The target is a beta-lactamase-inhibitor-like, PepSY-like domain-containing protein from Sphingomonadaceae.

Target sequence: MRYALVLSSGLLLMGAAAPSASYNIFPEQAVMNAAAVAPDGVKGVFELPVRATGRQGGWVYLNSQQDYRDPRNLTIAIPGAMADALAQRFGAELDQYLTGKTIAVRGEAKRVKIHFLADGRPTEKYYYQTHVRLTDPSLLTVEGEPVRY

The starting binder is a 64-residue minibinder with three helices: MLDEFFDLFGLDGDDEDWDDEAYEAFIDFQQAYIDALAENGPTSEEEVERIFRRVLREIKRKYQ

Predicted complex (target, then binder):
Amino acid sequence: MRYALVLSSGLLLMGAAAPSASYNIFPEQAVMNAAAVAPDGVKGVFELPVRATGRQGGWVYLNSQQDYRDPRNLTIAIPGAMADALAQRFGAELDQYLTGKTIAVRGEAKRVKIHFLADGRPTEKYYYQTHVRLTDPSLLTVEGEPVRY
Amino acid sequence: MLDEFFDLFGLDGDDEDWDDEAYEAFIDFQQAYIDALAENGPTSEEEVERIFRRVLREIKRKYQ
């Protein structure tokens, strides 16, 4: 019932025999599903537009919304070494290359606690974000581009 | 649309310390949005946006 948005991604490959039903999870579904099972995660393939990016602490973050605090947002968290590997694959800085693209990431979406700051220090106040940590460069693909190894 | 939430509490979207009411409103907003998604089962990006706007309006009324 709530998965109609999932169906659009699988149709591009129908030149072959019908594959097993594999549904991509969109950001809003990832947020809802991760909240329902927290502190556990939801495994799947997450499909999102990259509307904004950020860098912090040697990590690269890809966001499905312009503001990462948006309740609709899904964040892909990419460790620095992995971001370097992806940049080499694409021939460009990861955040420059991926902004405006639609990507698919195989992984686990988890609800995470984000603390509000006071004078640059974490406080007792917090809100939730939903993160997928990239664990291997091959698990990220760009829509309409072939996977290369 | 998140701009409208920030305007309600005089926030500019930076890493500022929020007062208790702004914090409570944001947590309320986040939870109400998740509940509305689960209840309505939207099938398009337009439906999600309509739900998000509706929930934001409800939060604005509650915290005015």

The site on the target includes a loop carrying D67, R69, D70, P71 and R72, and a stretch from F116 to Y128 that runs from loop into strand. A helical patch of E28, V31, M32, A35 and A36 also contributes. None of these binders has been made or tested, so all structures and effects on binding are computed predictions.

The first variant changes A to L at position 38, in the binder's second helix, where alanine only grazes the target's M32. It is predicted to bind much more tightly and becomes the current lead. L38 rests against M32 and A36, so the longer side chain probably covers a hydrophobic patch that alanine can hardly reach.

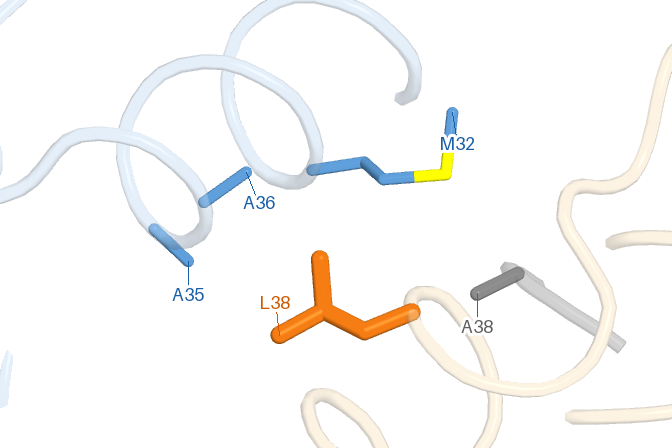
A to L at position 38 beside M32, A35 and A36, with the old side chain gray, the new one orange and target residues blue. Dashes in these pictures mark polar contacts in a single prediction; a bond that most other predictions lack is treated as absent in the text.

The next variant combines L to I at position 2, D to Y at position 20 and V to P at position 48. L2, in the first helix, lies against the target's D67, R69 and D70. D20, in the second, brushes K125, and V48, in the third, meets E28. Predicted binding is much weaker. Y20 gains packing with K125, but I2 loses R69 and P48 nearly leaves E28. Proline may disturb the third helix, though its effect is not isolated.

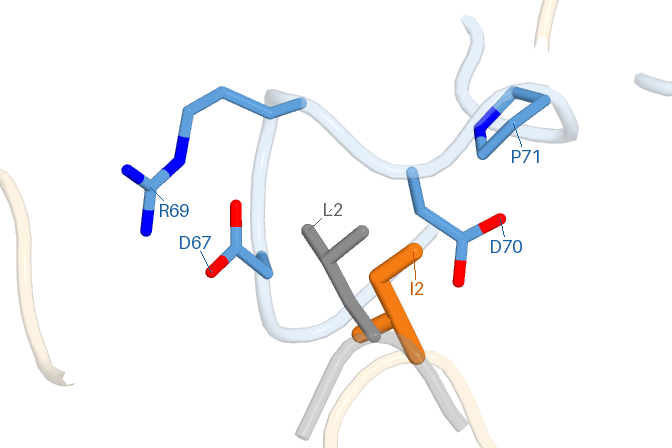
L to I at position 2, with the target's D67, R69, D70 and P71.

Two tyrosines in the second helix change together: Y to L at position 23, which touches the target's F116 and K125, and Y to F at position 33, which touches P71 and R72. This variant is predicted to bind more tightly and takes over as the current lead. Both positions keep their partners, while the binder's Q30 shifts its hydrogen bond from the backbone of Y128 to that of R69. Side chains without hydroxyls may sit better on these surfaces, but either mutation could be responsible.

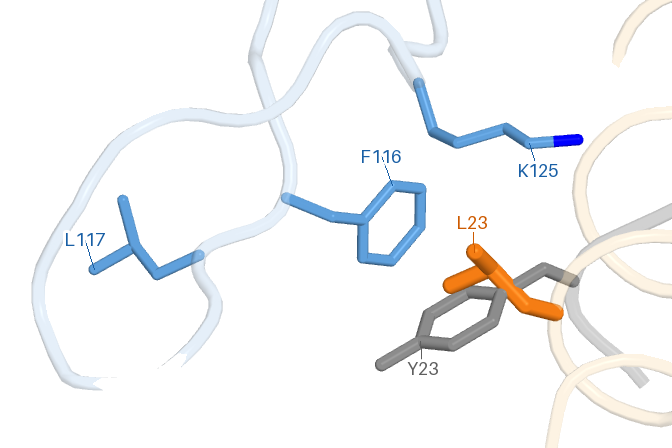
Y to L at position 23, with the target's F116, L117 and K125.

At the binder's N terminus come M to A at position 1 and L to V at position 2. M1 has only a glancing contact with R72, and L2 sits on D67, R69 and D70. Predicted binding is about the same, and neither mutation is kept. A1 skims D70 and R72, and V2 loses R69, suggesting that this part of leucine's packing is dispensable.

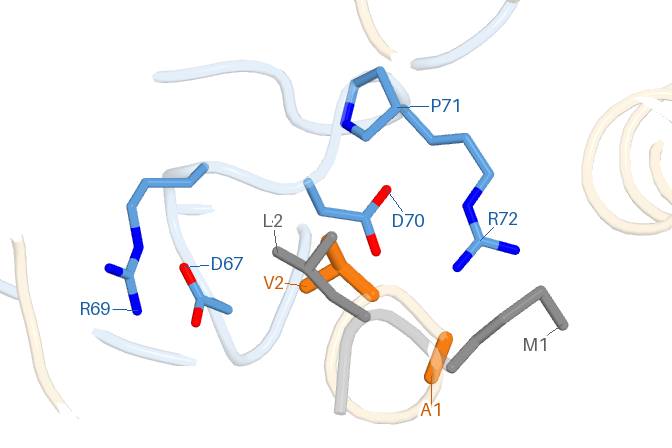
M to A at position 1 and L to V at position 2, with the target's D67 and R69 to R72.

Another variant makes F to V at position 26, I to E at position 27 and V to I at position 48. F26 spans the target's R69, F116 and Y127, I27 meets F116 and K125, and V48 touches E28 and R72. The variant is predicted to bind far more weakly, and no reliable bound structure emerges. Removing a central ring while placing a charge next to it plausibly spoils the hydrophobic face of the second helix.

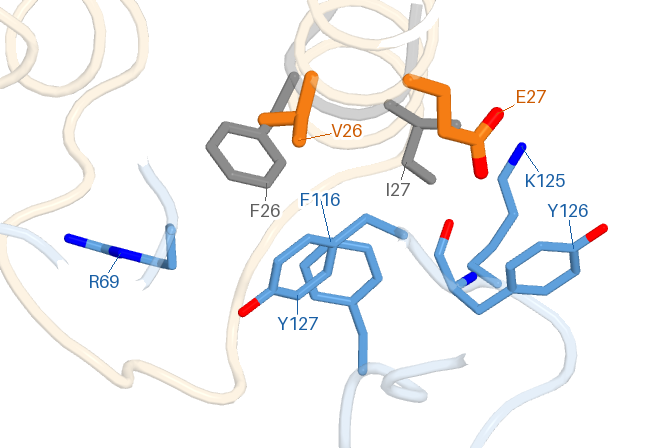
F to V at position 26 and I to E at position 27, with the target's R69, F116, K125, Y126 and Y127.

Q to K at position 30 is paired with F to Y at position 33. Q30 hydrogen-bonds to the R69 backbone and lies against P71 and Y127, while F33 covers P71 and R72. Much weaker binding is predicted. K30 bonds to the Y128 backbone instead, Y33 keeps the same partners, and the binder's F6, W18 and V48 lose packing. A positive charge near the target's arginines may be costly, although the restored hydroxyl could also contribute.

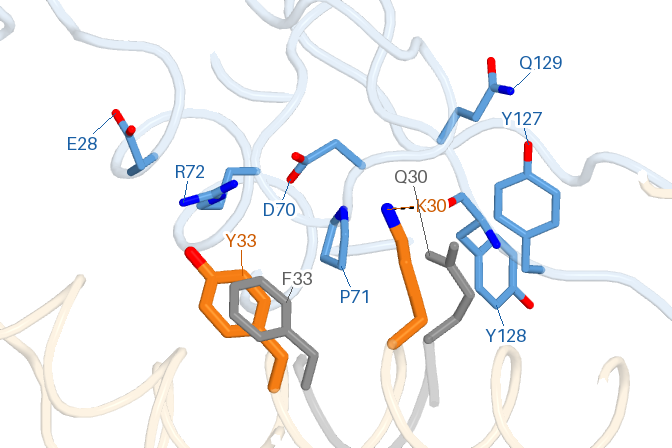
Q to K at position 30 and F to Y at position 33, with target residues including P71, R72, Y127 and Y128.

The following variant has F to Y at position 6 and Q to H at position 30. F6, in the first helix, leans on R69, and Q30 holds its backbone bond to R69 beside P71 and Y127. The pair is predicted to bind more tightly, and both enter the current lead. Y6 packs against D67 and hydrogen-bonds to it, while H30 preserves glutamine's contacts. The added bond and the more rigid histidine are both plausible contributors.

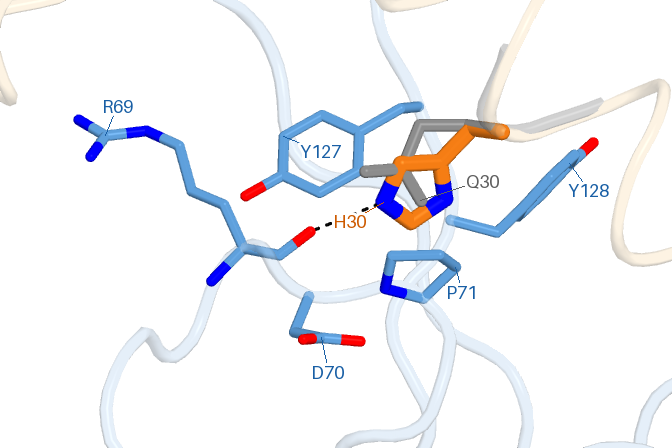
Q to H at position 30, with the target's R69, D70, P71, Y127 and Y128.

Next are F to L at position 9, L to E at position 23 and L to A at position 38. F9 has no lasting target contact, L23 touches F116 and K125, and L38 covers M32 and A36. This variant is predicted to bind more weakly. L9 stays off the target, and both E23 and the binder's E24 form salt bridges with K125, but A38 hardly reaches M32. Given the earlier result at position 38 alone, losing that leucine is a likely cause.

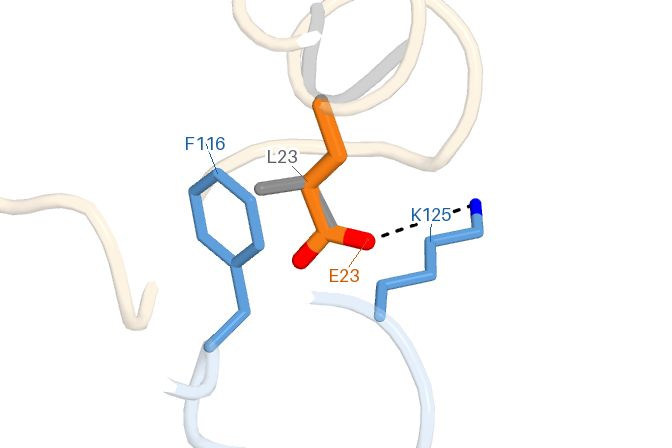
L to E at position 23, with the target's F116 and K125 and the old binder laid onto the new pose.

G to W at position 13 comes with F to E at position 52. G13, in the loop after the first helix, hydrogen-bonds to R69 through its backbone, and F52, in the third helix, lies on P71 and R72. Predicted binding falls sharply. W13 contacts D67 but lacks the backbone bond, E52 loses steady contact with the target, and the binder's D15 lets go of R69 and F116. The loop may need glycine's flexibility, and glutamate is probably a poor partner for a proline ring.

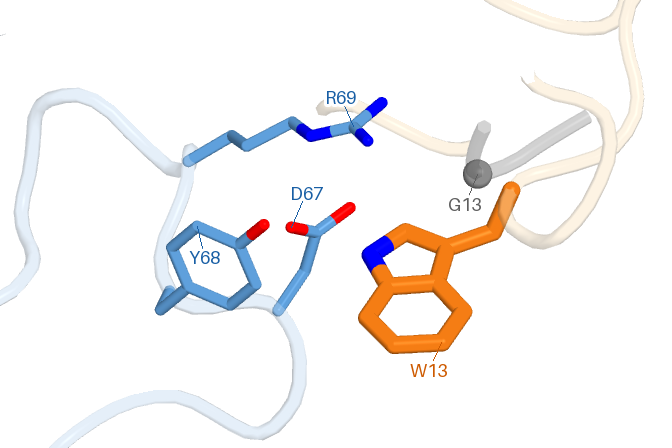
G to W at position 13, with the target's D67, Y68 and R69.

A single mutation, Q to E at position 31, alters a second-helix residue with no consistent target contact. The prediction shows no real change, and the current lead stays. E31 also remains clear of the target, which probably explains the tolerance.

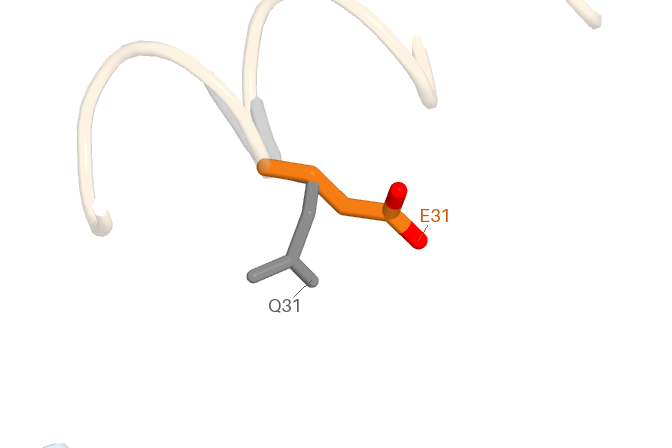
Q to E at position 31, with no target residue close enough to be drawn.

F to W at position 33 is combined with V to K at position 48. F33 rests on the target's P71 and R72, and V48 on E28 and R72. Together they are predicted to bind more weakly. W33 keeps its partners, but the binder's F29 loses P71. K48 forms a salt bridge with E28 and leaves R72. The larger ring may crowd the packing around P71, or lysine may be unwelcome beside arginine.

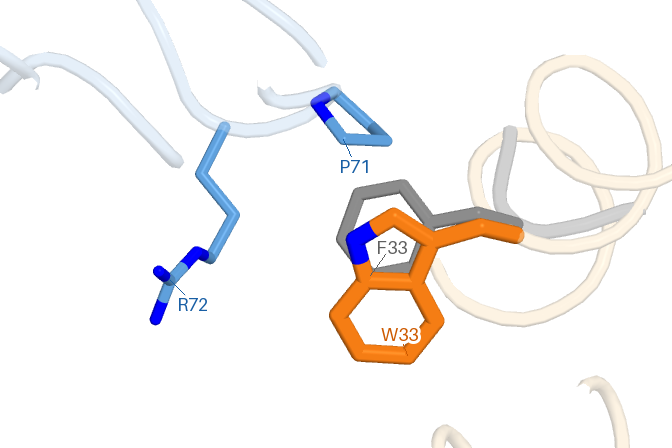
F to W at position 33, with the target's P71 and R72.

Another pair is L to Y at position 2, which sits on D67, R69 and D70, and L to E at position 38, which sits on M32 and A36. The result is much weaker predicted binding. Y2 extends its contacts to P71, whereas E38 only skims A35 and A36. This fits a need for a hydrophobic side chain at position 38, though tyrosine may carry a cost too.

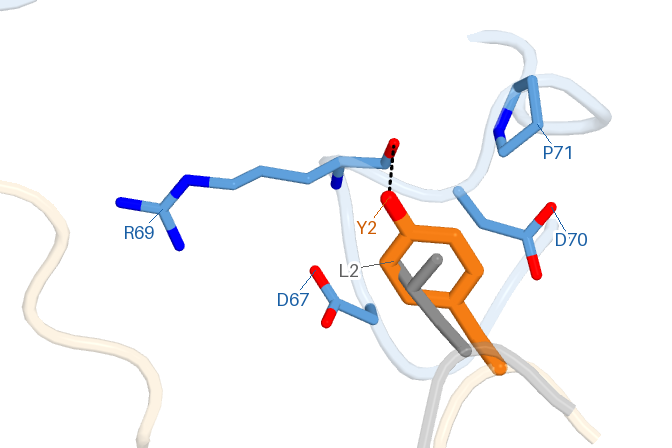
L to Y at position 2, with the target's D67, R69, D70 and P71.

Three mutations then surround the target's R72: F to E at position 33, E to A at position 49 and F to Y at position 52. Both phenylalanines pack against P71 and R72, and E49 forms a salt bridge with R72. The variant is predicted to bind far more weakly, with no dependable placement on the target. Losing a ring and the salt bridge at once probably undoes this part of the interface.

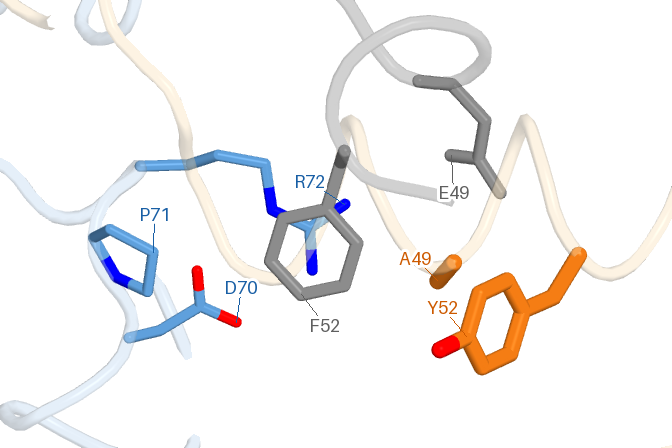
E to A at position 49 and F to Y at position 52, with the target's D70, P71 and R72 and the variant laid onto the earlier pose.

D to M at position 15 accompanies F to L at position 52. The loop residue D15 touches R69 and F116 and forms a salt bridge with R69, while F52 touches P71 and R72. Predicted binding is essentially unchanged, so neither is adopted. M15 keeps the packing without the salt bridge, and L52 retains only R72. Hydrophobic contact seems to suffice at both positions.

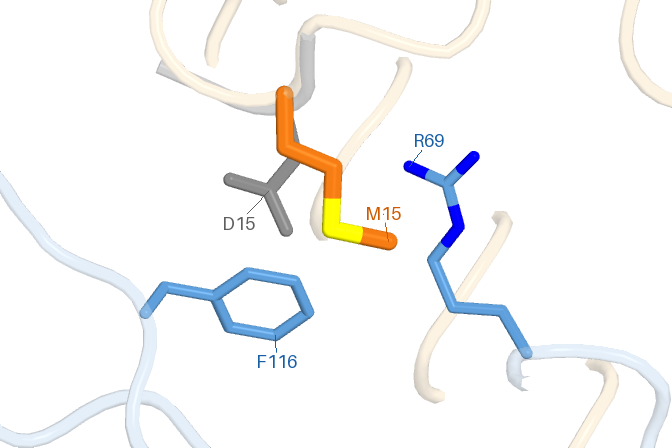
D to M at position 15, with the target's R69 and F116.

The next variant carries E to D at position 16, D to P at position 19 and E to D at position 49. In the loop, E16 touches L117 and D19 has no stable target contact. E49 pairs with R72. This combination is predicted to bind more tightly and becomes the current lead. D16 forms a salt bridge with R69 as D15 gives up its own, and D49 keeps the bridge to R72, although the binder's D17 now lies near the like-charged D119. P19 stays off the target and may stiffen the loop just before the second helix, but no mutation can be credited alone.

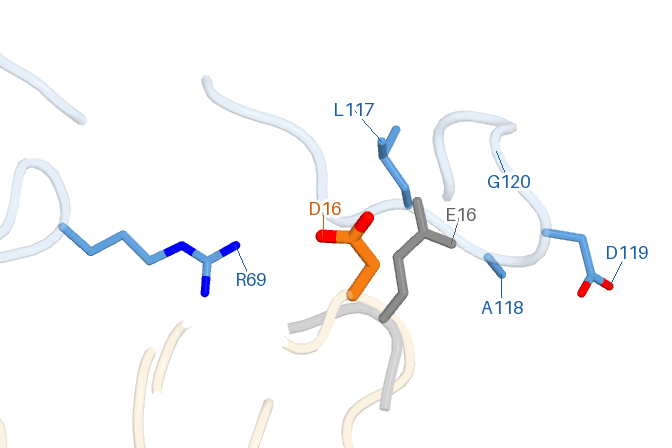
E to D at position 16, with the target's R69, L117, A118, D119 and G120.

F to L at position 52 now appears by itself, replacing the ring that lies on P71 and R72. The variant is predicted to bind about as tightly as the current lead and is not kept. L52 again contacts only R72, suggesting that this position does not need an aromatic ring.

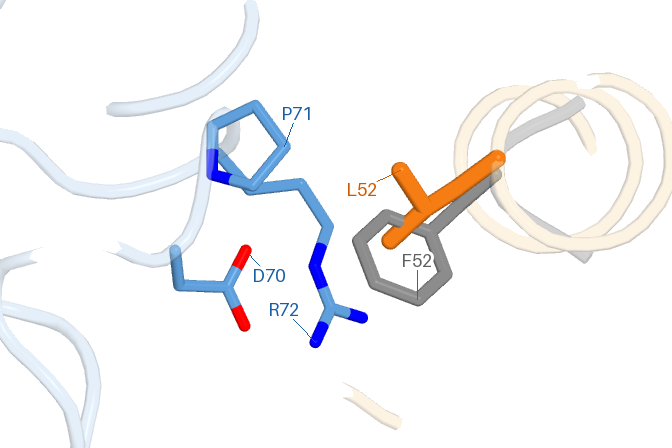
F to L at position 52, with the target's D70, P71 and R72.

D to E at position 35 changes a second-helix residue that does not steadily touch the target. Predicted binding holds level, and D35 stays. E35 keeps the charge and finds no target partner either, so little effect is expected.

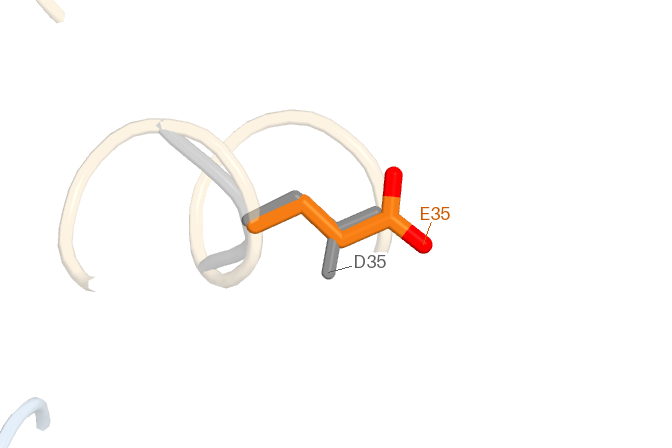
D to E at position 35, where no target residue is near enough to show.

A further variant joins D to E at position 16, L to M at position 23 and I to H at position 27. D16 pairs with R69, L23 meets F116 and K125, and I27 meets F116 and Y126. No clear difference in binding is predicted, and the current lead stands. E16 loses the salt bridge, M23 keeps leucine's partners, and H27 trades F116 for a hydrogen bond to the Y126 backbone. Gains and losses may cancel.

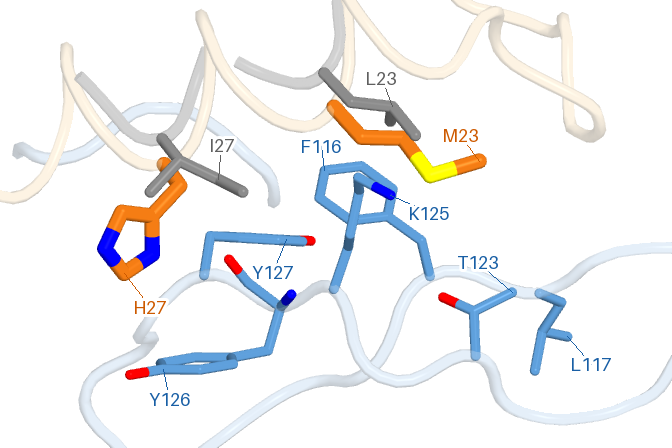
L to M at position 23 and I to H at position 27, with target residues including F116, K125 and Y126.

L to I at position 2 returns, alongside E to D at position 24. L2 contacts D67, R69 and D70, and E24 has no regular partner on the target. Predicted binding is again comparable, and neither is retained. I2 loses R69, while D24 forms a salt bridge with K125 and the binder's D15 regains R69 and F116. This makes isoleucine a less likely cause of the earlier drop, when it came with Y20 and P48.

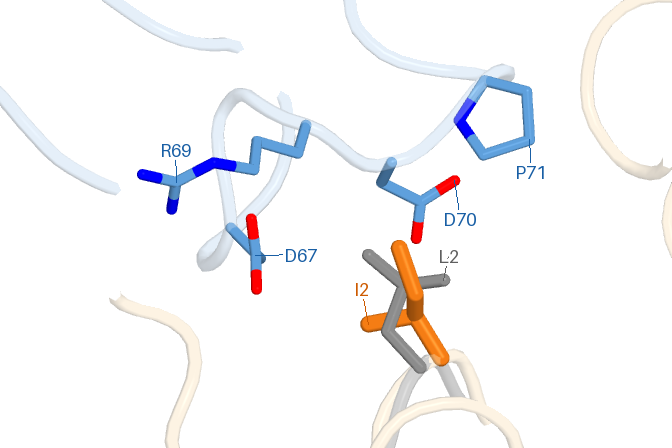
L to I at position 2, shown against the target's D67, R69, D70 and P71.

The best design overall carries Y6, D16, P19, L23, H30, F33, L38 and D49. It has a confidently modelled interface and is predicted to bind much more tightly than the starting binder.

Final sequence: MLDEFYDLFGLDGDDDDWPDEALEAFIDFHQAFIDALLENGPTSEEEVDRIFRRVLREIKRKYQ

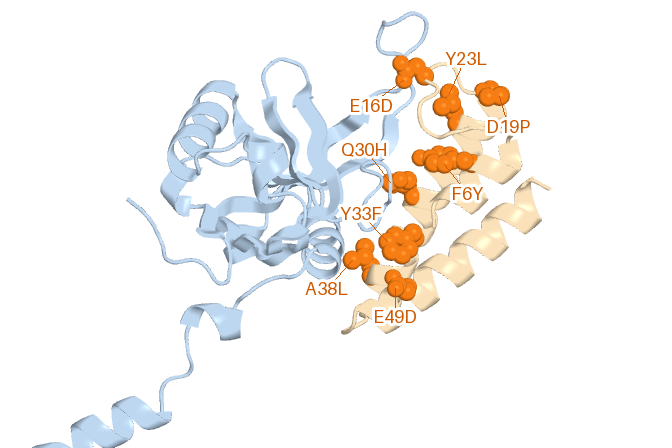
The whole final complex, with the target pale blue, the binder pale orange and side chains that differ from the start as orange spheres.

For this target, the predictions favor a largely hydrophobic face on the binder's second helix. The clearest preference is leucine at position 38, against the target's M32 and A36. The other preferences rest mostly on combined mutations. They favor phenylalanine at position 26 against R69, F116 and Y127, phenylalanine at position 33 against P71 and R72, and leucine or methionine at position 23 beside F116 and K125. In the third helix, valine suits position 48, and either phenylalanine or leucine suits position 52.

Around this core, the predictions favor specific polar partners: histidine at position 30 for the R69 backbone, tyrosine at position 6 for D67, glycine at position 13 for its backbone bond to R69, and acidic residues near R69 and R72. Positions 31 and 35 tolerate the modest changes tried, and position 2 accepts valine or isoleucine.

The predictions argue against glutamate at positions 27, 33, 38 and 52, lysine at positions 30 and 48, proline at position 48, tryptophan at positions 13 and 33, and small side chains at positions 26 and 38. New salt bridges to the target's K125 or E28 do not make up for lost packing in any of these variants.